Interviewer: How does a small helical binder grip a surface where greasy side chains lie among charged ones? The target is a Knr4/Smi1-like domain-containing protein from Lachnospiraceae.

Target sequence: MSIIENINERLSFDMETIGCGGEKEIEQVLSKSPIQLPDDYIELLKSIVGPQNVGVEFLVKNDGSSICIWSAKMALTQYEDYHRMYTEDFFISNELVEFIESVWFFGNDLGDLVYFYGKGKDGLGLYRVEDGSLGGEEADKIADTFTDFLVNGVGIDTAITL

Starting minibinder: GMSPEEREAERKFVSKFLMYKIGFFKRYRRAAEESGSDDDEATYRFFRRTIKATVANYRGIAEALGDEEMLRILDEIEKEL

This is the structural model for those sequences.
Amino acid sequence: MSIIENINERLSFDMETIGCGGEKEIEQVLSKSPIQLPDDYIELLKSIVGPQNVGVEFLVKNDGSSICIWSAKMALTQYEDYHRMYTEDFFISNELVEFIESVWFFGNDLGDLVYFYGKGKDGLGLYRVEDGSLGGEEADKIADTFTDFLVNGVGIDTAITL
Amino acid sequence: GMSPEEREAERKFVSKFLMYKIGFFKRYRRAAEESGSDDDEATYRFFRRTIKATVANYRGIAEALGDEEMLRILDEIEKEL
């Protein structure tokens, strides 16, 4: 079942911004991710990924907040930036480096919340964390799967609440 | 509350953090200027939008705390966007 064709009723997005492709970028995501990525995420990337796109912005109806799921290309760009920042130029702690190296960042609220897939304080799943305060203990769980999040609407309020 | 020393450390961290993000934005802007591609332009505009929203959030916090020094720092940072 396609996530993009069954998006939760609380969310809207512009279908004209969705494209296919990006197989090379998806292969790189699979190669670089430190964690096994769920099949529904990979299928979502195939549905919304064009090599020229940054991702899909879902607007939360009657709220004005955004949930952006990055394209494979943007996810790779963010992967490189986070790793360079925290391991080369702006080292803070071994704990933060270990966190960065254990998760896969997949999106943001187009603000200061970034989303990752990985193991946080409440197990494996989707989490949100403040970009300026990264860490597994700082992260709140959104949902167990992308399907629960985007189709069933689990954790939408968590994903957008500061 | 945070002590005056803790507030100052937070201001220095946020300033460094945001200026580092601005460095990435400027690299992407330069890449777009050199390539002229719509894809590269979308990339740097995406980073600019995200950084602006992050600055706005820190501004709201600073306003709530009456932290005038942070407000001044954020004003200087926003000039780089």

Designer: It must cover nonpolar patches without stranding charges, here using two helices. Every structure and outcome that follows is computed, not measured. Edited residues are the binder's, and the partners they touch are the target's.

Interviewer: What does Lys21Arg with Asn57His do?

Designer: Lys21, on helix 1, forms a salt bridge with target Asp131; Asn57, on helix 2, hydrogen-bonds to Asp112. The mutant scores below the start and has no reliable placement. Either replacement may misalign a polar contact.

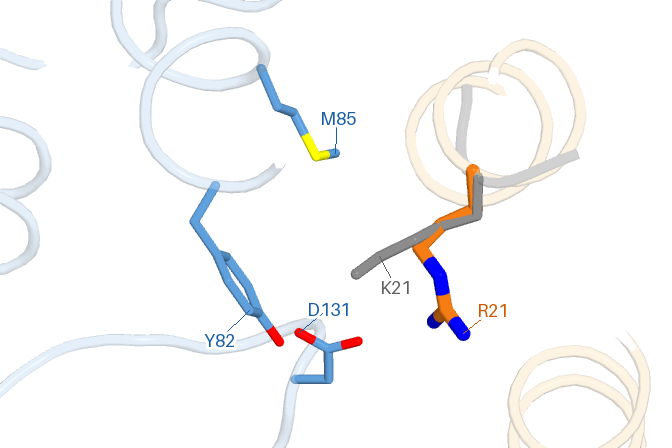
Lys21Arg overlaid on the earlier pose near Asp131, with the old side chain gray, the new orange and target residues blue. Throughout, dashed lines are the polar contacts of just the one model drawn; the description keeps to bonds found in a majority of the models.

Interviewer: And Ala42Arg?

Designer: Ala42, on helix 2, grazes target Val54. The edit is computed to be unfavorable, and the docking becomes uncertain. Arginine is probably too bulky beside this loop.

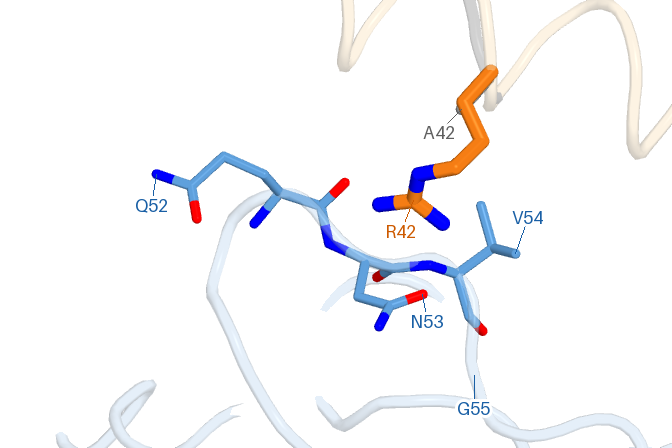
Ala42Arg overlaid on the earlier pose near Gln52 and Val54.

Interviewer: How about Phe13Met, Phe46Leu and Asn57Gln?

Designer: Phe13, on helix 1, touches target Phe90. Phe46, on helix 2, covers Val54, Cys68, Trp70, Met74 and Leu110, and Asn57 bonds to Asp112. This mutant scores far below the start. With no dependable model, the cause stays open.

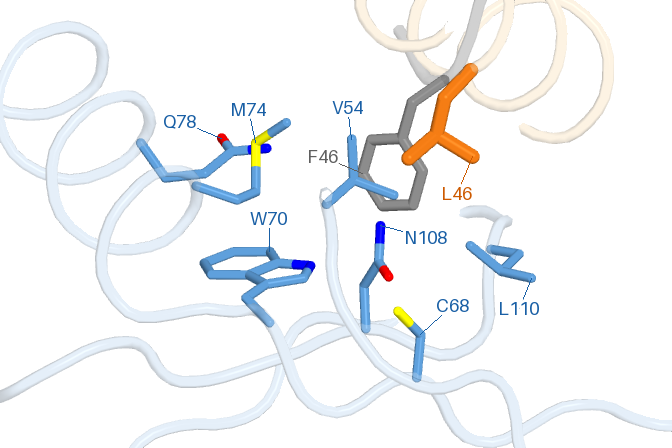
Phe46Leu overlaid on the earlier pose near Val54, Trp70 and Leu110.

Interviewer: What of Phe17Ile with Lys21Arg?

Designer: Phe17, on helix 1, rests against target Met85, Phe90, Asp131 and Gly132, while Lys21 pairs with Asp131. The calculation strongly disfavors the mutant and settles on no arrangement. Branched isoleucine may fit poorly where a flat ring lay, though Arg21 could contribute.

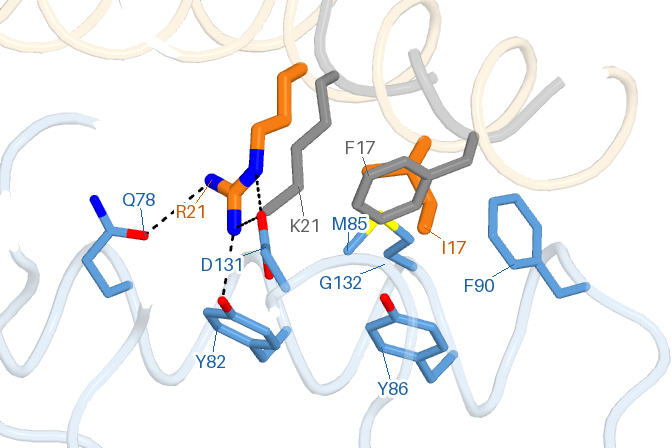
Phe17Ile and Lys21Arg near Met85, Asp131 and Gly132.

Interviewer: And Phe13Arg with Phe46Met?

Designer: Phe13 meets target Phe90, and Phe46 covers the patch around Leu110. The mutant scores far above the start and becomes the current lead. Arg13 hydrogen-bonds to Ser133 and the Gly132 backbone, while Met46 touches Val54 and Leu110. Binder Thr43 now reaches Met74, and Thr50 reaches Leu110 and Gly111. Flexible methionine may let helix 2 settle, but the new hydrogen bonds could matter as much.

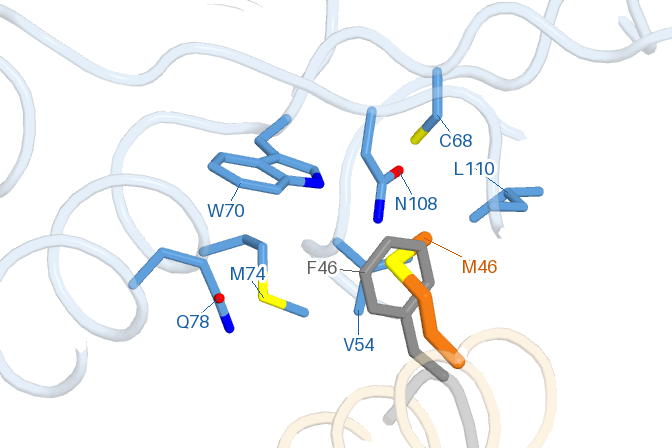
Phe46Met near Val54, Trp70 and Leu110.

Interviewer: What about Tyr20Phe with Phe24Glu?

Designer: Both lie on helix 1 against target Met85; Tyr20 also touches Glu88, Asp89 and Phe91, and Phe24 touches Asp81. The pair is computed to be highly unfavorable, with no trustworthy pose. Glutamate near Asp81 may be costly in these surroundings.

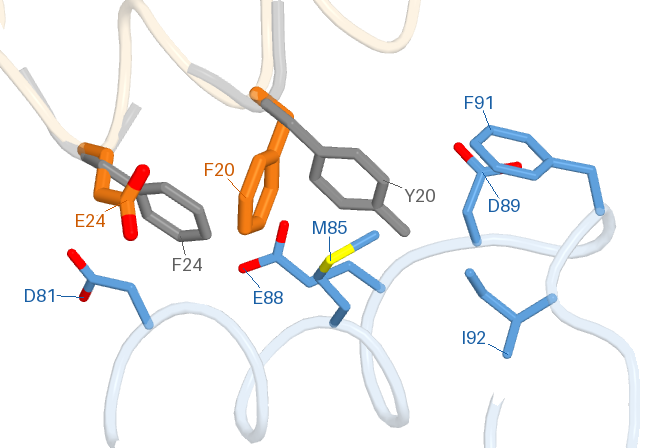
Tyr20Phe and Phe24Glu overlaid on the earlier pose near Asp81 and Met85.

Interviewer: How do Met46Glu, Phe47Lys and Tyr58His fare?

Designer: Along helix 2, Met46 contacts target Val54 and Leu110, Phe47 meets Gln78, and Tyr58 brushes Gly132. The mutant scores far below the current lead, its position unresolved. Burying charges against a largely nonpolar patch is a likely cause.

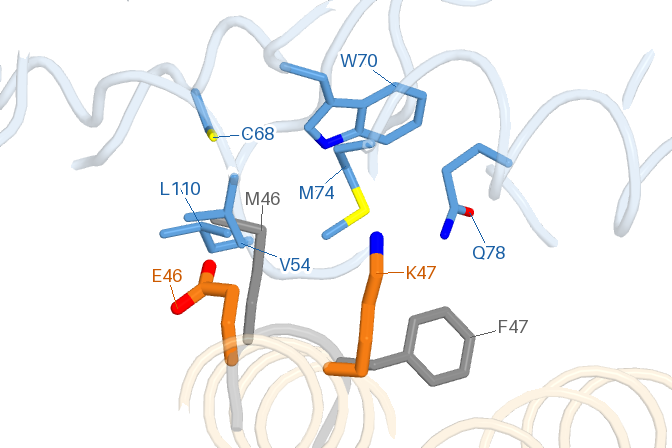
Met46Glu and Phe47Lys overlaid on the earlier pose near Met74, Gln78 and Leu110.

Interviewer: And Lys16Pro, Phe24Gln and Thr50Arg?

Designer: Lys16, on helix 1, pairs with target Asp89 and touches Phe90 and Phe91. Phe24 covers Asp81 and Met85; Thr50, on helix 2, meets Leu110 and Gly111. The mutant is strongly disfavored by the calculation. Gln24 hydrogen-bonds to Asp81, and Arg50 to the Gly111 backbone while pairing with Asp131. But the Asp89 bridge goes, as does binder Thr54's bond to Gly111. Proline strain or arginine crowding may outweigh the gains.

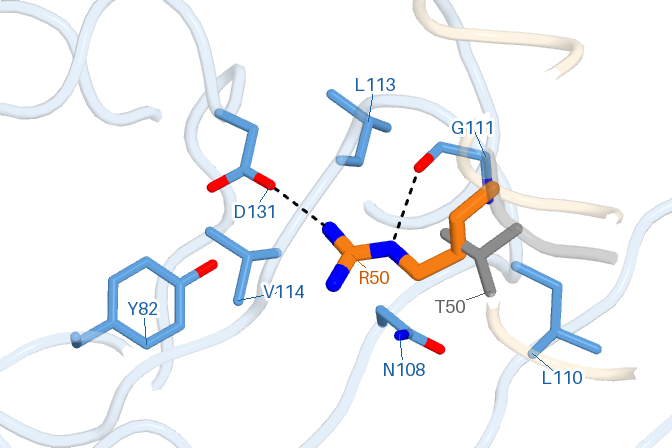
Thr50Arg near Leu110, Gly111 and Asp131.

Interviewer: What comes of Lys16Met, Tyr20Trp and Asp40Glu?

Designer: Lys16 pairs with target Asp89, Tyr20 spans Met85 to Phe91, and Asp40, on helix 2, skims Lys73. The mutant scores about level with the current lead, which stays. Met16 and Glu40 make only glancing contact, and Trp20 leans on Phe90. The Asp89 bridge seems dispensable.

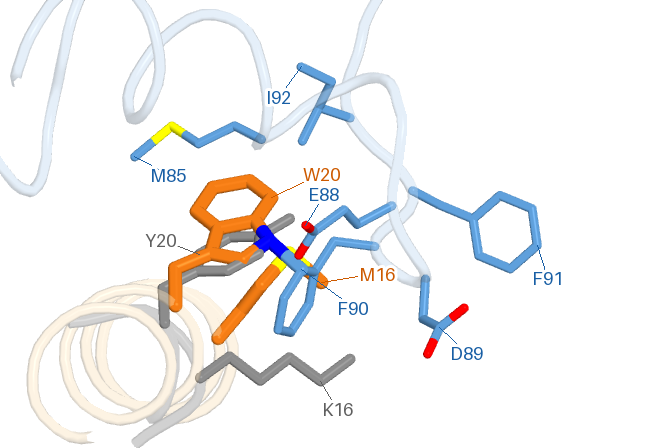
Tyr20Trp and Lys16Met near Asp89, Phe90 and Phe91.

Interviewer: What about Lys16Ala, Phe24Glu and Tyr28Arg?

Designer: Lys16 pairs with target Asp89, and Phe24 covers Asp81 and Met85. Tyr28, also on helix 1, touches Thr77 and hydrogen-bonds to Gln78 and Asp81. The mutant is computed to be favorable and becomes the current lead. Ala16 keeps touching Phe90 and Phe91, Glu24 pairs with Arg84, and Arg28 pairs with Asp81, which binder Arg27 releases. Arg28 may offset the repulsion between Glu24 and Asp81, help that the earlier Glu24 mutant lacks.

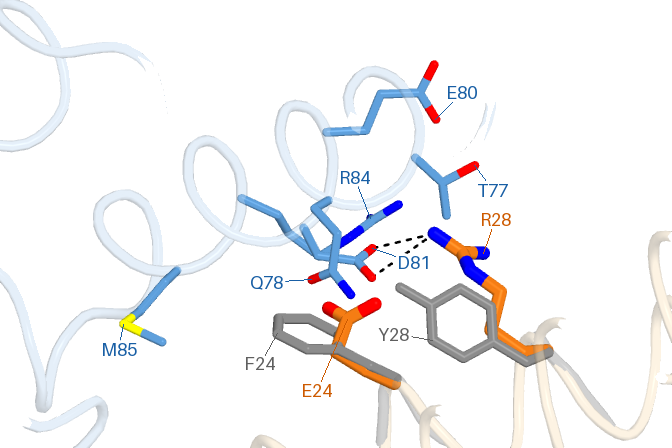
Tyr28Arg and Phe24Glu near Thr77, Asp81 and Arg84.

Interviewer: And Phe17Arg, Glu24Leu and Asn57Gln?

Designer: Phe17 lies against target Asp131 and Gly132, Glu24 pairs with Arg84, and Asn57 bonds to Asp112. The mutant scores far below the current lead and cannot be placed reliably. Disturbing these scattered anchors together may be too much.

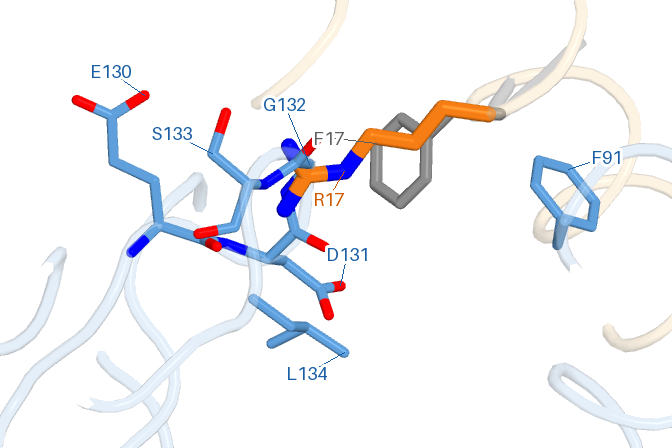
Phe17Arg overlaid on the earlier pose near Asp131 and Gly132.

Interviewer: How about Phe17Leu, Glu24Met and Tyr58Phe?

Designer: Phe17 and Tyr58 border target Gly132, the latter lightly, and Glu24 pairs with Arg84. The calculation heavily disfavors this mutant, leaving its docking doubtful. Leucine may not substitute for the ring, though Glu24's charge also disappears.

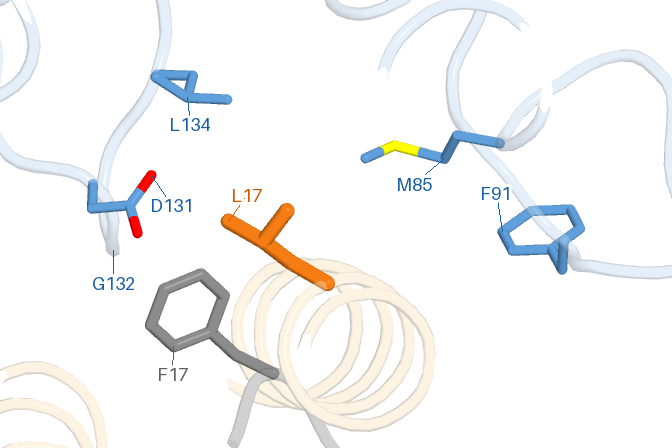
Phe17Leu near Met85, Asp131 and Gly132.

Interviewer: What does Glu24Gln with Phe47Trp give?

Designer: Glu24 pairs with target Arg84, and Phe47 sits against Thr77, Gln78 and Asp81. The result is computed to be very unfavorable, without a credible pose. Tryptophan may be too large, or the lost charge may matter.

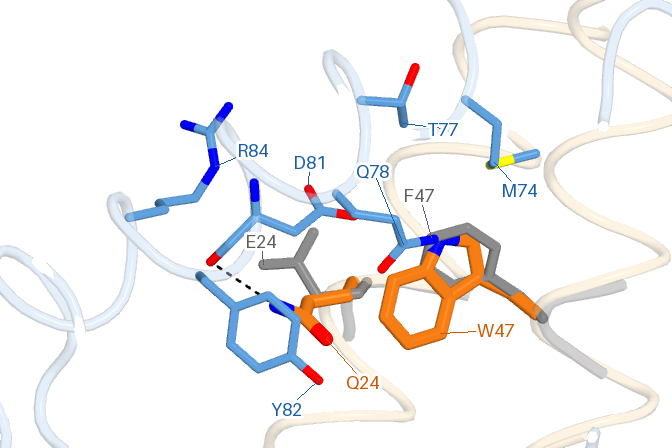
Phe47Trp and Glu24Gln near Gln78, Asp81 and Arg84.

Interviewer: And Ala42Leu?

Designer: Ala42 now touches target Gln52. The mutant scores far below the current lead, with no settled placement. Since both leucine and arginine fare poorly here, size is the likely problem.

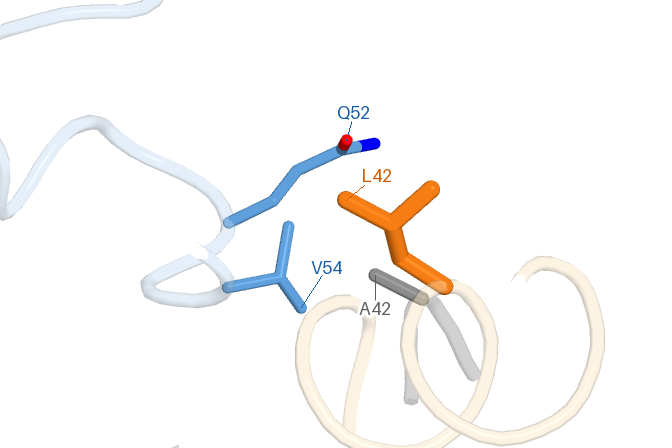
Ala42Leu overlaid on the earlier pose near Gln52 and Val54.

Interviewer: What about Thr54Ile?

Designer: Thr54, on helix 2, hydrogen-bonds to target Asp112 and the Gly111 backbone. The edit is favored by the calculation, and the mutant becomes the current lead. Ile54 nestles against those same residues, and binder Tyr20 gains contact with Arg84. Close nonpolar fit apparently outweighs hydrogen bonds that water could also supply.

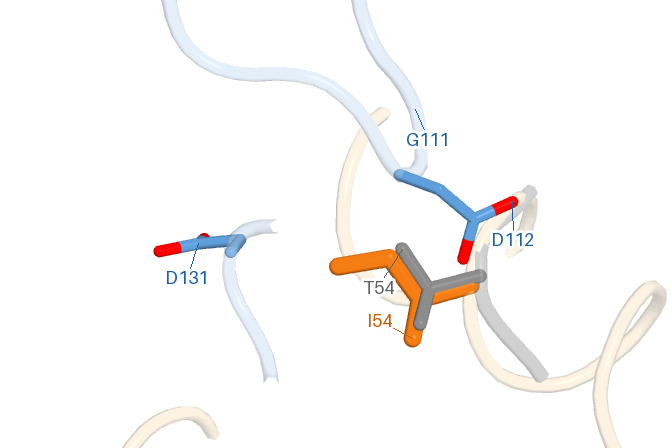
Thr54Ile near Gly111 and Asp112.

Interviewer: And Tyr20Phe with Arg27Pro?

Designer: Tyr20 hydrogen-bonds to the target backbone at Asp81 and Met85 and touches Arg84, Met85, Glu88 and Phe91. Arg27, on helix 1, lies against like-charged Arg84. The mutant scores about even with the current lead, which is kept. Phe20 retains most of the packing, Pro27 makes no lasting contact, and binder Thr50 gains a hydrogen bond to Asn108. Relieved repulsion may balance the lost hydroxyl.

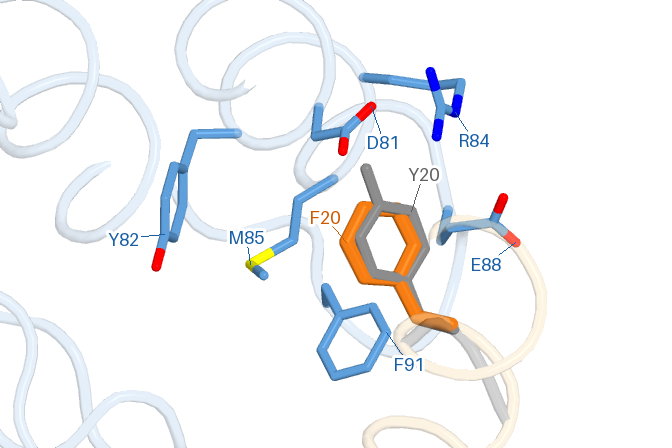
Tyr20Phe near Arg84, Met85 and Phe91.

Interviewer: How does Tyr20Phe fare with Ile54Glu?

Designer: Tyr20 has those same contacts, and Ile54 rests on target Gly111 and Asp112. The mutant is strongly disfavored by the calculation, and no pose is convincing. Because Phe20 is tolerated alongside Pro27, suspicion falls on Glu54 repelling Asp112.

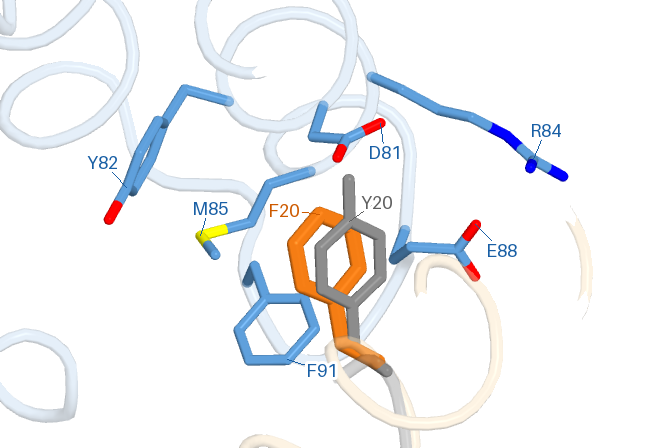
Tyr20Phe overlaid on the earlier pose near Asp81, Met85 and Phe91.

Interviewer: What of Lys12Glu, Thr50Arg and Ile54Thr?

Designer: Lys12, on helix 1, has no persistent partner. Thr50 touches target Leu110 and Gly111, and Ile54 touches Gly111 and Asp112. The mutant scores far below the current lead, its placement uncertain. Reverting to threonine presumably gives up isoleucine's gain, and Arg50 may crowd the loop.

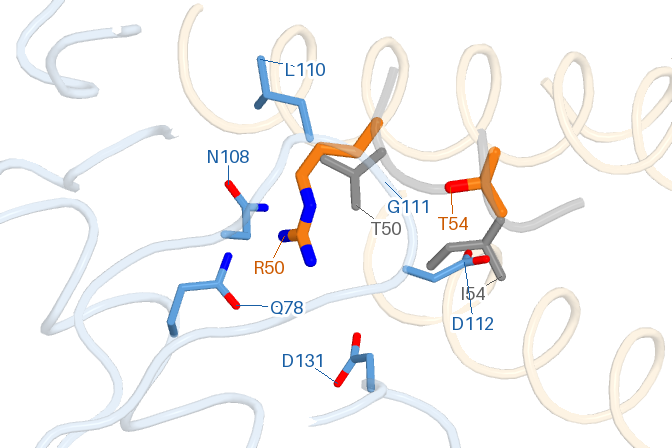
Thr50Arg and Ile54Thr near Leu110, Gly111 and Asp112.

Interviewer: Which design comes out best?

Designer: The one carrying Phe13Arg, Lys16Ala, Phe24Glu, Tyr28Arg, Phe46Met and Thr54Ile. It scores far above the start, with a confidently predicted interface.

Final sequence: GMSPEEREAERKRVSAFLMYKIGEFKRRRRAAEESGSDDDEATYRMFRRTIKAIVANYRGIAEALGDEEMLRILDEIEKEL

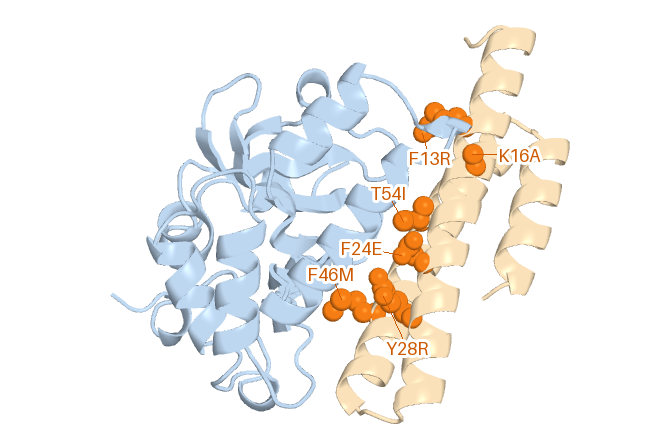
The final complex, with the target pale blue, the binder pale orange and changed side chains as orange spheres.

Interviewer: What does this target want from a binder?

Designer: The predictions favor a nonpolar center: binder Met46 against target Val54, Cys68, Met74 and Leu110, Phe47 against the Met74 to Asp81 stretch, and compact Thr50 and Ile54 along the Gly111 loop. On helix 1, they favor Phe17 beside Gly132 and an aromatic ring at position 20.

Around that center, they favor matched polar partners, binder first: Arg13 with the Gly132 backbone, Lys21 with Asp131, Arg28 with Asp81, Asp39 with Lys73, Arg49 with Glu57, and Asn57 with Asp112. Glu24 is favored in Arg28's company, although its bridge to Arg84 is absent from the final model.

The clearest thing to avoid is bulk at binder position 42. Charges at 46, 47, 50 or 54 and replacements for Phe17 also look unfavorable, though that evidence comes from combined edits.